# Swaps in a nanobody against a YolD-like protein

The target, a YolD-like family protein from Oceanobacillus sp. J11TS1: MEIRDRGTMKWTSLMLPEQVELLRKMREERDRKEKPILDEQQIEENGFQLMMAHKDNLYVEIKHYKDYDFHFYQGYIDRINYQDKYINAVEKLGDNDFIRIKFDDILDVSIL

The starting binder, a nanobody (VHH): EVQLVESGGGLVQAGGSLRLSCVASGIGVNMNETAWYRQPPGNERDWVATIFYNLLKYADSVKGRFTVSRDNAKNTLYLQMNSLEPEDTATYYCWDFELQIWGQGTLVTVSS

Predicted starting complex, target first:
């Protein structure tokens, strides 16, 4: 069977819009990854790596949990906020654009 | 107002040992996030060792020869330096990551 707009019986074209959306949501929930629980040693190691990388302007890779999946960010630590428990990371030193990652979402920090 | 004061530096022959101390003065001080750095003559300040809570971390050049420790009752950070080499000649500084302050430094000279 060819993939064409016509002549292809699509699963979704036989269903009501509400039924299609429900099926999509069920697939998304099934594919969600659980947030790992880090042991105390890994949490301390991540803290050490962040602190050193921030102090000495070291390039890092940060594995973090976002939207039920794992993501990797490579860059520099622009700011560590210990009170509010987040970091700001930038791709290049001096960049205005940053991402913010909560401490609780950080899974691994590796100095490159 | 907190100050870090290093001591224990001096002249030592290669193969010898020294023990450096860094005493923190002031209210509310702890040694949970502290490090030793060193500055060889005419060079940049290099990281040596860090205490980060339960973690002890060392630069590759000093692993197995240097030991960092602390005495919380005395608010003192120590660096035990064994098997000293002429390349260990430097001014040694302590650093507090929480307070973001340096000590004044103590000079270590290792002669051949």
């Amino acid at each position: 069977m060819e993939i064409r707009d016509r002549g292809t019986m699509k699963w979704t074209s036989l269903m009501l819009p509400e039924q299609v959306e429900l099926l999509r949501k069920m697939r998304e929930e099934r594919d969600r990854k659980e947030k790992p629980i880090l042991d105390e040693q890994q949490i301390e190691e991540n803290g050490f790596q962040l602190m050193m990388a921030h102090k000495d302007n070291l390039y890092v890779e940060i594995k973090h949990y976002k939207d039920y999946d794992f993501h990797f960010y490579q860059g520099y630590i622009d700011r560590i906020n210990y009170q509010d428990k987040y970091i700001n990371a930038v791709e290049k030193l001096g960049d205005n654009d940053f991402i913010r990652i909560k401490f609780d979402d950080i899974l691994d920090v590796s100095i490159l | 107002e907190v100050q870090l004061v290093e001591s224990g530096g001096g002249l030592v022959q290669a193969g010898g040992s020294l023990r450096l101390s860094c005493v923190a003065s002031g209210i509310g001080v702890n040694m949970n996030e502290t490090a030793w750095y060193r500055q060889p003559p005419g060079n940049e300040r290099d990281w040596v060792a860090t205490i980060f809570y339960n973690l002890l971390k060392y630069a590759d050049s000093v692993k197995g020869r240097f030991t960092v420790s602390r005495d919380n009752a005395k608010n003192t950070l120590y660096l035990q330096m064994n098997s000293l080499e002429p390349e260990d000649t430097a001014t040694y500084y302590c650093w507090d990551f929480e307070l973001q302050i340096w000590g004044q430094g103590t000079l270590v000279t290792v002669s051949s």

The site is mostly helical, with a hydrophobic middle (target F48, M51 and M52) between an acidic end (target E44 and E45) and target K55 and D56. The nanobody's CDR2 covers the acidic end and part of the middle, CDR1 reaches target M51, and CDR3 and several framework residues cover the rest. All structures and outcomes here come from computation, and none has been measured.

Residues are numbered sequentially along each chain, not by an antibody scheme, and belong to the binder unless marked as the target's. Each design is made from, and compared with, the best one so far, called the parent.

1. What does L55F do in CDR2? It ranks far worse. In the parent, L55 lies against target E44 and E45, whereas the variant cannot be placed reliably on the target. A rigid ring may fit poorly where the smaller leucine rests along these glutamates.

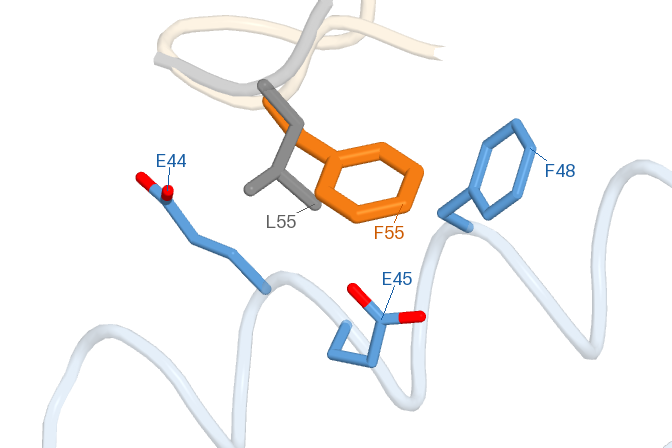
L55F is overlaid on the parent's pose near target E44, E45 and F48, with the old side chain gray, the new one orange and target residues blue. The close-ups each come from a single predicted structure, whose polar contacts are dashed; the description keeps to bonds found in a majority of the models.

2. How does Y53L+L55F+K57E+F97Y fare? Predicted affinity decreases sharply, and no dependable complex emerges. The parent's K57 forms a salt bridge with target E45, so a glutamate there would probably be repelled. The design also includes L55F, deleterious alone, and alters two aromatic residues, so the charge reversal cannot be singled out.

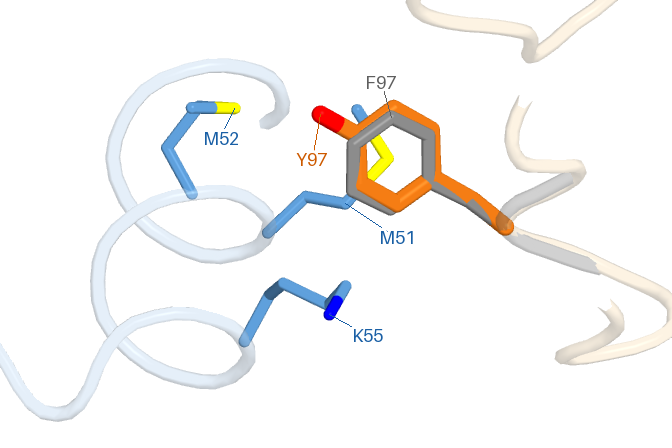
F97Y is shown on the parent's pose with target M51, M52 and K55.

3. What follows from F52M in CDR2? The swap is predicted to be strongly deleterious. F52 spans target E44, G47, F48 and M51, and with methionine the binding mode becomes uncertain. Both side chains are hydrophobic, which suggests that shape or rigidity also matters here.

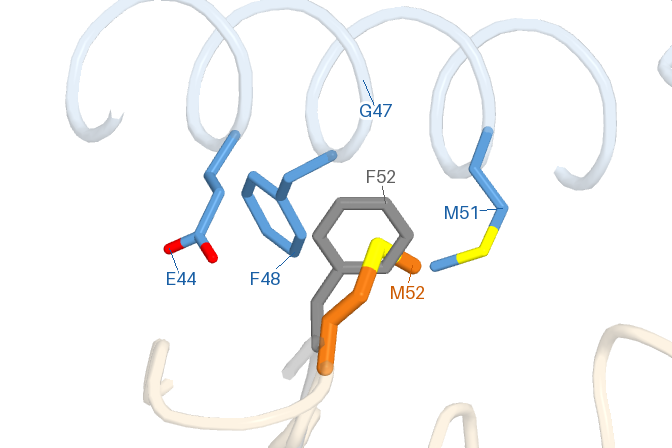
F52M is superimposed on the parent's pose beside target E44, G47, F48 and M51.

4. Where does F97I, in CDR3, rank? Far below the parent. The F97 ring sits against target M51, M52 and K55, while the isoleucine variant finds no convincing placement. A flat ring suits methionines and the carbon chain of lysine, and a shorter, branched group may be unable to cover them.

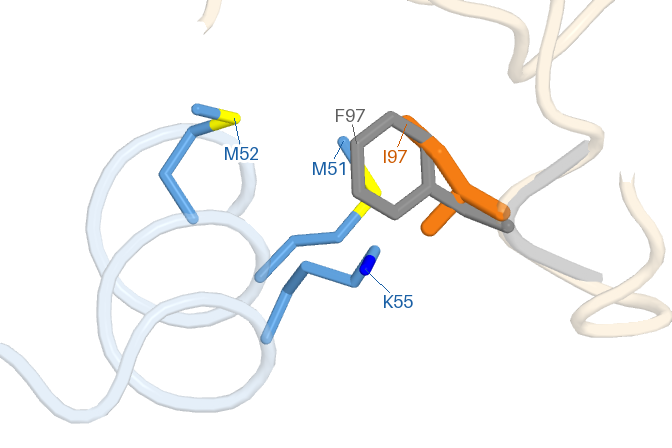
F97I appears on the parent's pose with target M51, M52 and K55.

5. What is the effect of Y53D+L55T+F97I? Predicted affinity falls steeply, leaving the pose unresolved. F97I could account for this alone. In addition, Y53D puts a negative charge where tyrosine grazes target E44, and L55T shortens a side chain that rests on target E44 and E45.

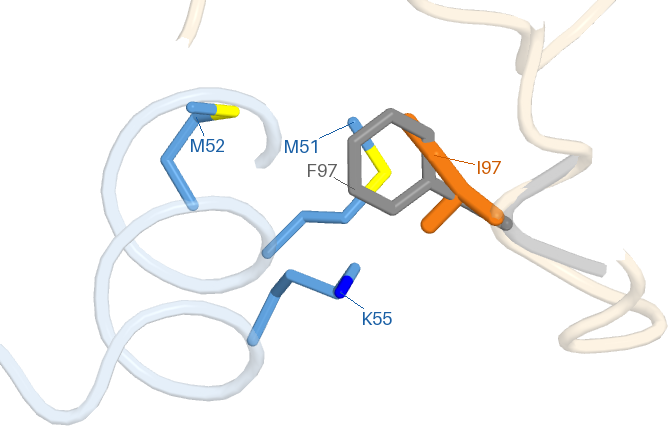
The F97I swap of this design is laid onto the parent's pose near target M51, M52 and K55.

6. How does E33V+F52R+K57E compare with the parent? It ranks much worse, with no trustworthy pose. Arginine brings a charge to the largely nonpolar patch under F52, and K57E removes the positive partner of target E45. Either could hurt, and the effect of valine beside target M51 cannot be separated from theirs.

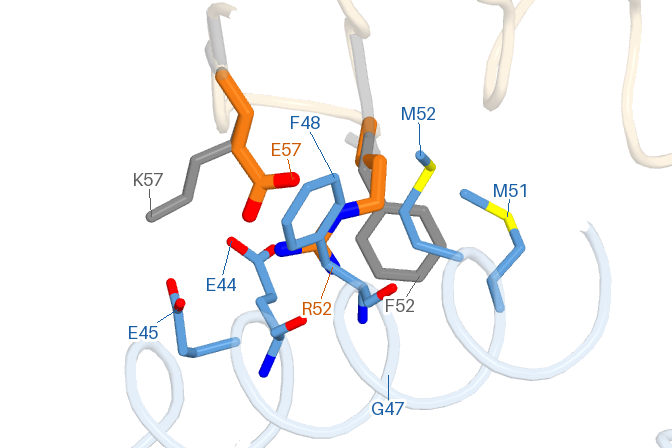
F52R and K57E are overlaid on the parent's pose with target E44, E45, F48 and M51.

7. What happens with T50R+F52Y+Y53F+N54E, all in CDR2? The set is predicted to be highly deleterious, and the complex is poorly defined. In the parent, T50 touches target F48 and N54 hydrogen-bonds to target E44. Arginine may crowd the first contact, and glutamate may turn the second into a repulsion.

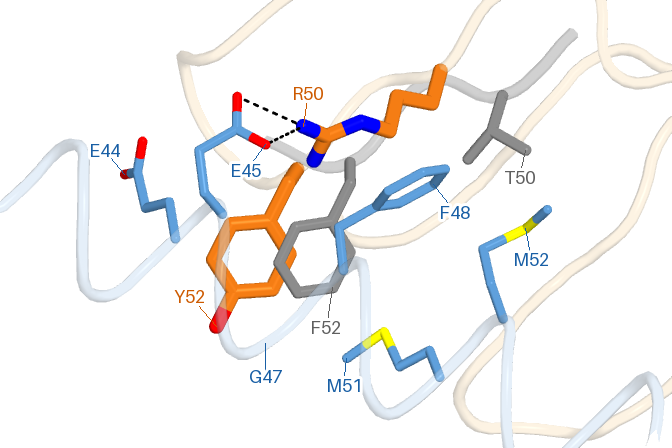
F52Y and T50R are shown among target E44, E45, F48, M51 and M52.

8. What does L55Y+W95D+F97N do to predicted affinity? It lowers it greatly, and no reliable pose remains. W95 and F97 both lie against target K55, with F97 also covering target M51 and M52. Aspartate could in principle pair with the lysine, but these small polar residues give up much nonpolar surface. L55Y also adds a ring where phenylalanine is poorly tolerated.

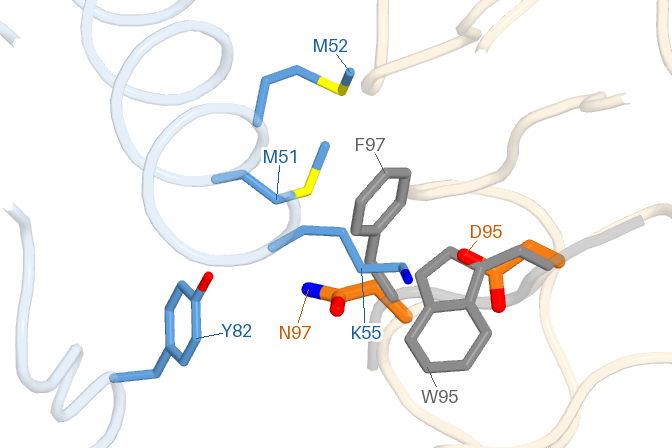
F97N and W95D are placed on the parent's pose near target M51, M52, K55 and Y82.

9. How does T50V+F52R+Y53W rank? Far worse, with its position on the target uncertain. Valine keeps roughly the size of T50 beside target F48, and tryptophan enlarges a marginal contact with target E44. A charge replacing F52 against target F48 and M51 is a plausible cause, though it is not tested alone.

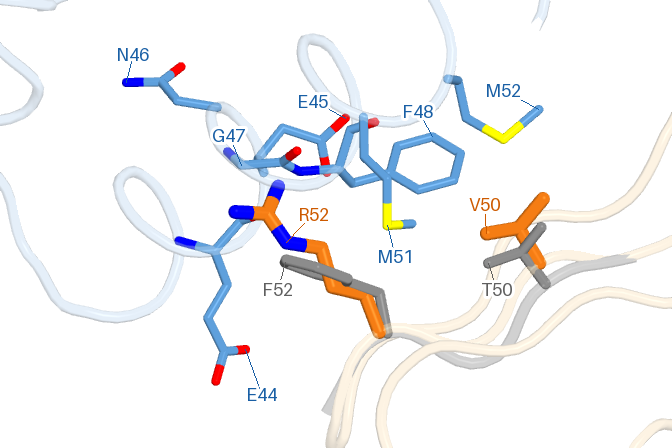
F52R and T50V are superimposed on the parent's pose with target E44, G47, F48, M51 and M52.

10. What comes of T50Y by itself? Predicted affinity decreases markedly. The small T50 shares target F48 with W47, F52 and K57, and the tyrosine variant has no credible pose. A ring might seem a natural partner for phenylalanine, but there is probably too little room for one.

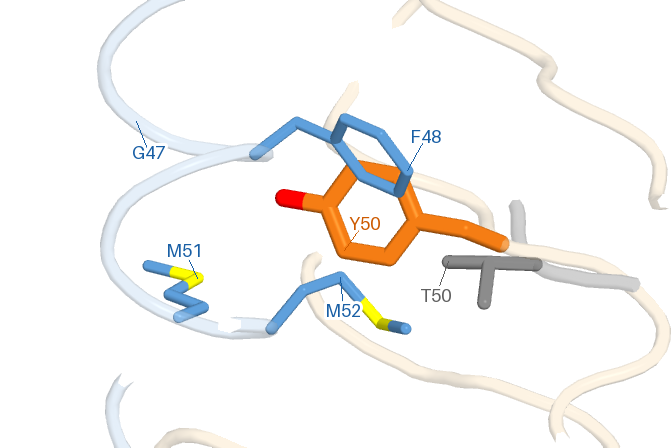
T50Y is shown beside target G47, F48, M51 and M52.

11. Where does F52P+N54E+L55F+K57W stand? It ranks far worse and yields no well-defined complex. Proline removes the ring that meets target F48 and M51, glutamate brings like charge toward target E44, and tryptophan cannot form the salt bridge to target E45. With L55F also present, several causes are possible.

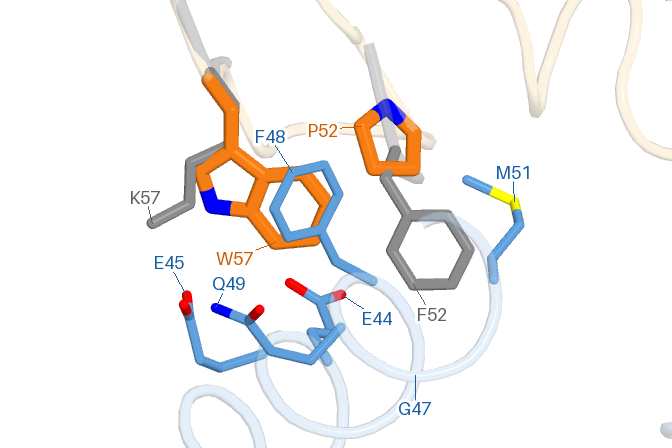
F52P and K57W appear on the parent's pose near target E44, E45, F48 and M51.

12. What is the result of L55V+W95L+F97L? It is predicted to be strongly deleterious, with no dependable placement. All three side chains stay hydrophobic but shrink, one beside target E44 and E45 and two beside target K55. Lost reach or lost ring surface may be responsible.

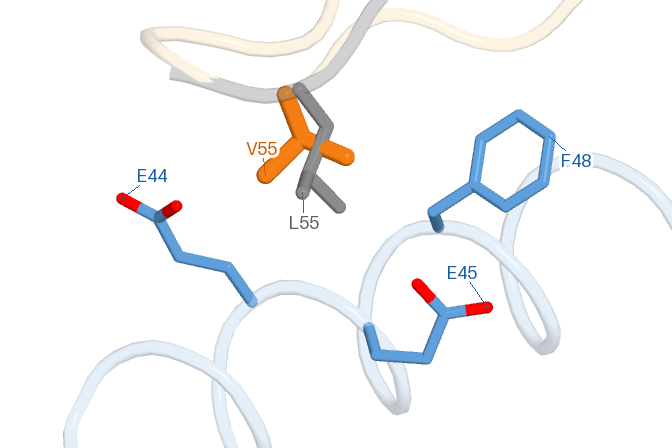
L55V is laid onto the parent's pose with target E44, E45 and F48.

13. How does F97Y fare alone? It ranks much worse, and its binding mode is unclear. The only addition is a hydroxyl on the ring that meets target M51, M52 and K55. That group may be too bulky here, or costly to bury without a hydrogen-bond partner.

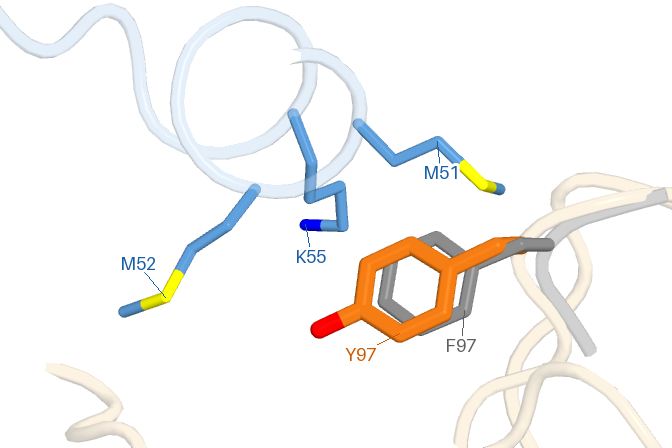
F97Y is shown with target M51, M52 and K55.

14. What does E33M do in CDR1? Predicted affinity increases, and this design becomes the parent. Glutamate touches target M51, while methionine keeps that contact and also reaches target Y82 in a loop. Elsewhere, T50 gains contact with target M52 and L55 loses contact with target E45. An uncharged, flexible side chain probably suits the methionine and aromatic ring better than a carboxylate, which prefers water.

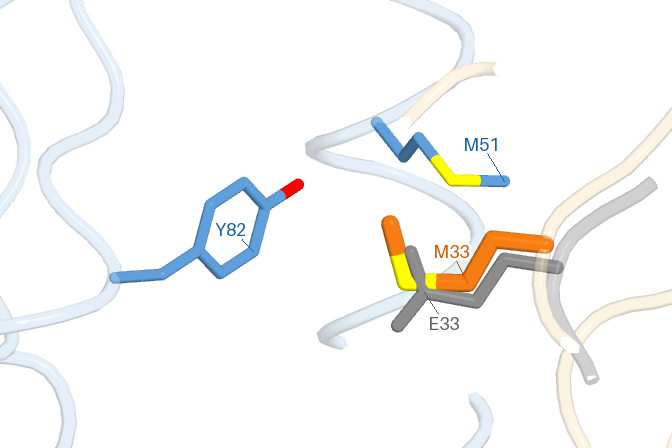
E33M is shown next to target M51 and Y82.

15. How does G28T+Y53F+E98Q+Q100E compare? It ranks better, and all four swaps are carried forward. Positions 28 and 98 have no persistent target contact before or after, position 53 still only brushes target E44, and position 100 loses a faint contact with target H54. These contacts do not explain the gain.

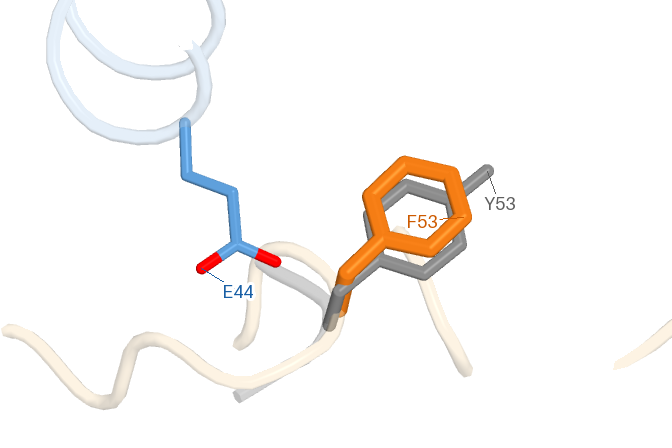
Y53F is shown beside target E44.

16. What follows from K57H in CDR2? The swap is predicted to be highly deleterious and is not kept. Histidine still touches target F48, but the salt bridge to target E45 disappears, as does the hydrogen bond from N54 to target E44. Shorter and mostly uncharged at neutral pH, histidine seems a poor substitute for lysine at this acidic end.

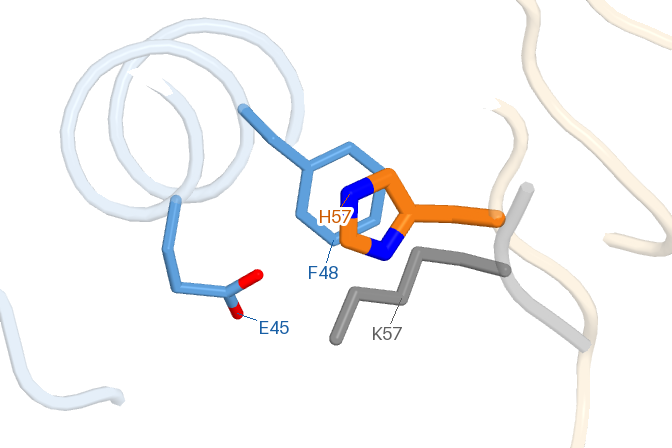
K57H is shown with target E45 and F48.

17. What is the effect of M33L+F52V+W95Y? The combination is predicted to be beneficial and becomes the parent. L33 keeps the contacts with target M51 and Y82, and Y95 stays against target K55. V52 gives up target G47 but still meets target E44, F48 and M51. Nearby, F53 settles against target E44, and N54 now bonds to that residue through a backbone hydrogen bond. Y37 trades its hydrogen bond to target D56 for contact with target K55, and T50 loses target M52. Compact valine may let CDR2 settle in a way that the longer methionine does not, but no single swap can take the credit.

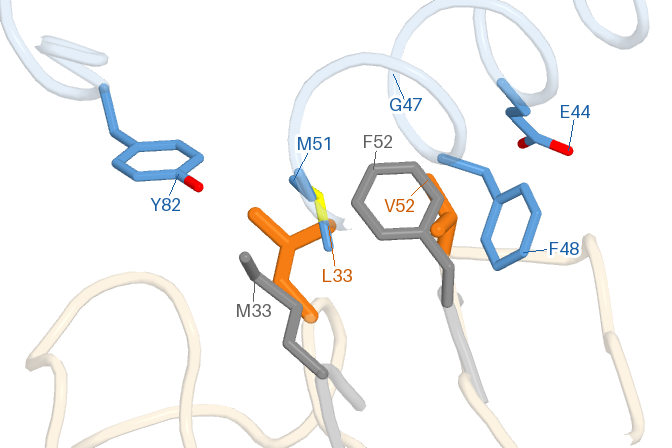
F52V and M33L are shown among target E44, G47, F48, M51 and Y82.

18. Where does L33M+N54S+Y95W+F97Y rank? Far worse than the parent, which is retained. M33 and W95 preserve their positions' contacts. S54 hydrogen-bonds to target E44 but lacks the bond that N54 makes to target E40, and Y97 keeps target M51 while losing target M52 and K55. Y37 also parts from target K55, and V52 from target E44. F97Y is a likely contributor, since it is deleterious alone in the starting design.

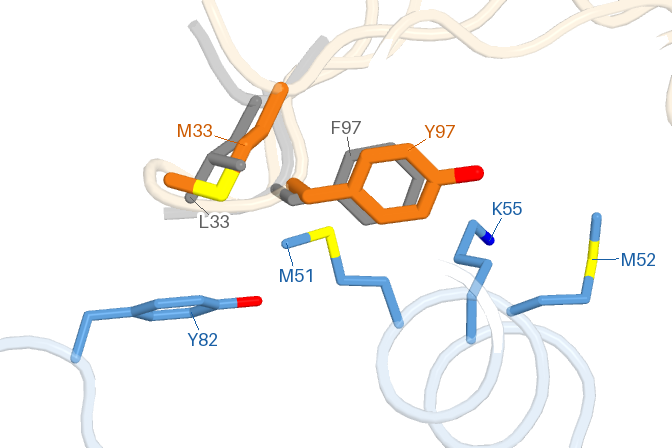
F97Y and L33M are shown with target M51, M52, K55 and Y82.

The best overall is design 17, which ranks far better than the start and carries G28T+E33L+F52V+Y53F+W95Y+E98Q+Q100E.

Its sequence: EVQLVESGGGLVQAGGSLRLSCVASGITVNMNLTAWYRQPPGNERDWVATIVFNLLKYADSVKGRFTVSRDNAKNTLYLQMNSLEPEDTATYYCYDFQLEIWGQGTLVTVSS

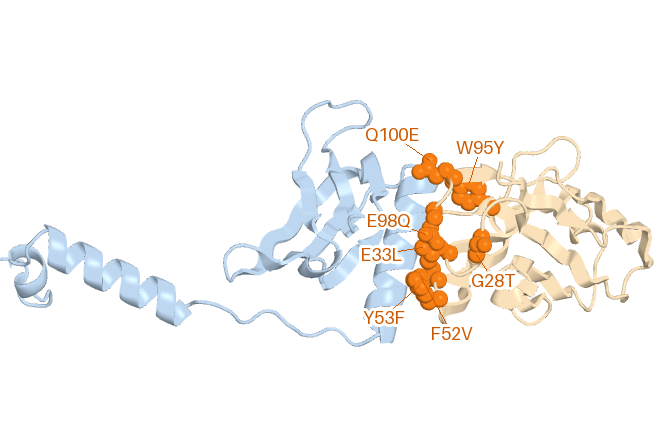
The whole final complex is shown with the target pale blue, the binder pale orange and the side chains that differ from the start as orange spheres.

The predictions favor a binder that covers the target's hydrophobic middle with closely fitted, uncharged side chains. Phenylalanine is preferred at 97, against target M51, M52 and K55. Position 33 does well with methionine or leucine spanning target M51 and Y82, while W47 and a small T50 lie against target F48. Position 52 takes phenylalanine, or valine in the company of L33 and Y95. Around target K55, the favored designs keep Y37, W102 and an aromatic residue at 95.

At the acidic end, the predictions favor lysine at 57 to pair with target E45, asparagine at 54 to hydrogen-bond with target E40 and E44, and leucine at 55 along target E44 and E45. Single swaps argue against tyrosine at 50, methionine at 52, phenylalanine at 55, histidine at 57, and isoleucine or tyrosine at 97. Acidic residues at 53, 54 or 57 and arginine at 50 or 52 also look best avoided, though that evidence comes only from combined swaps.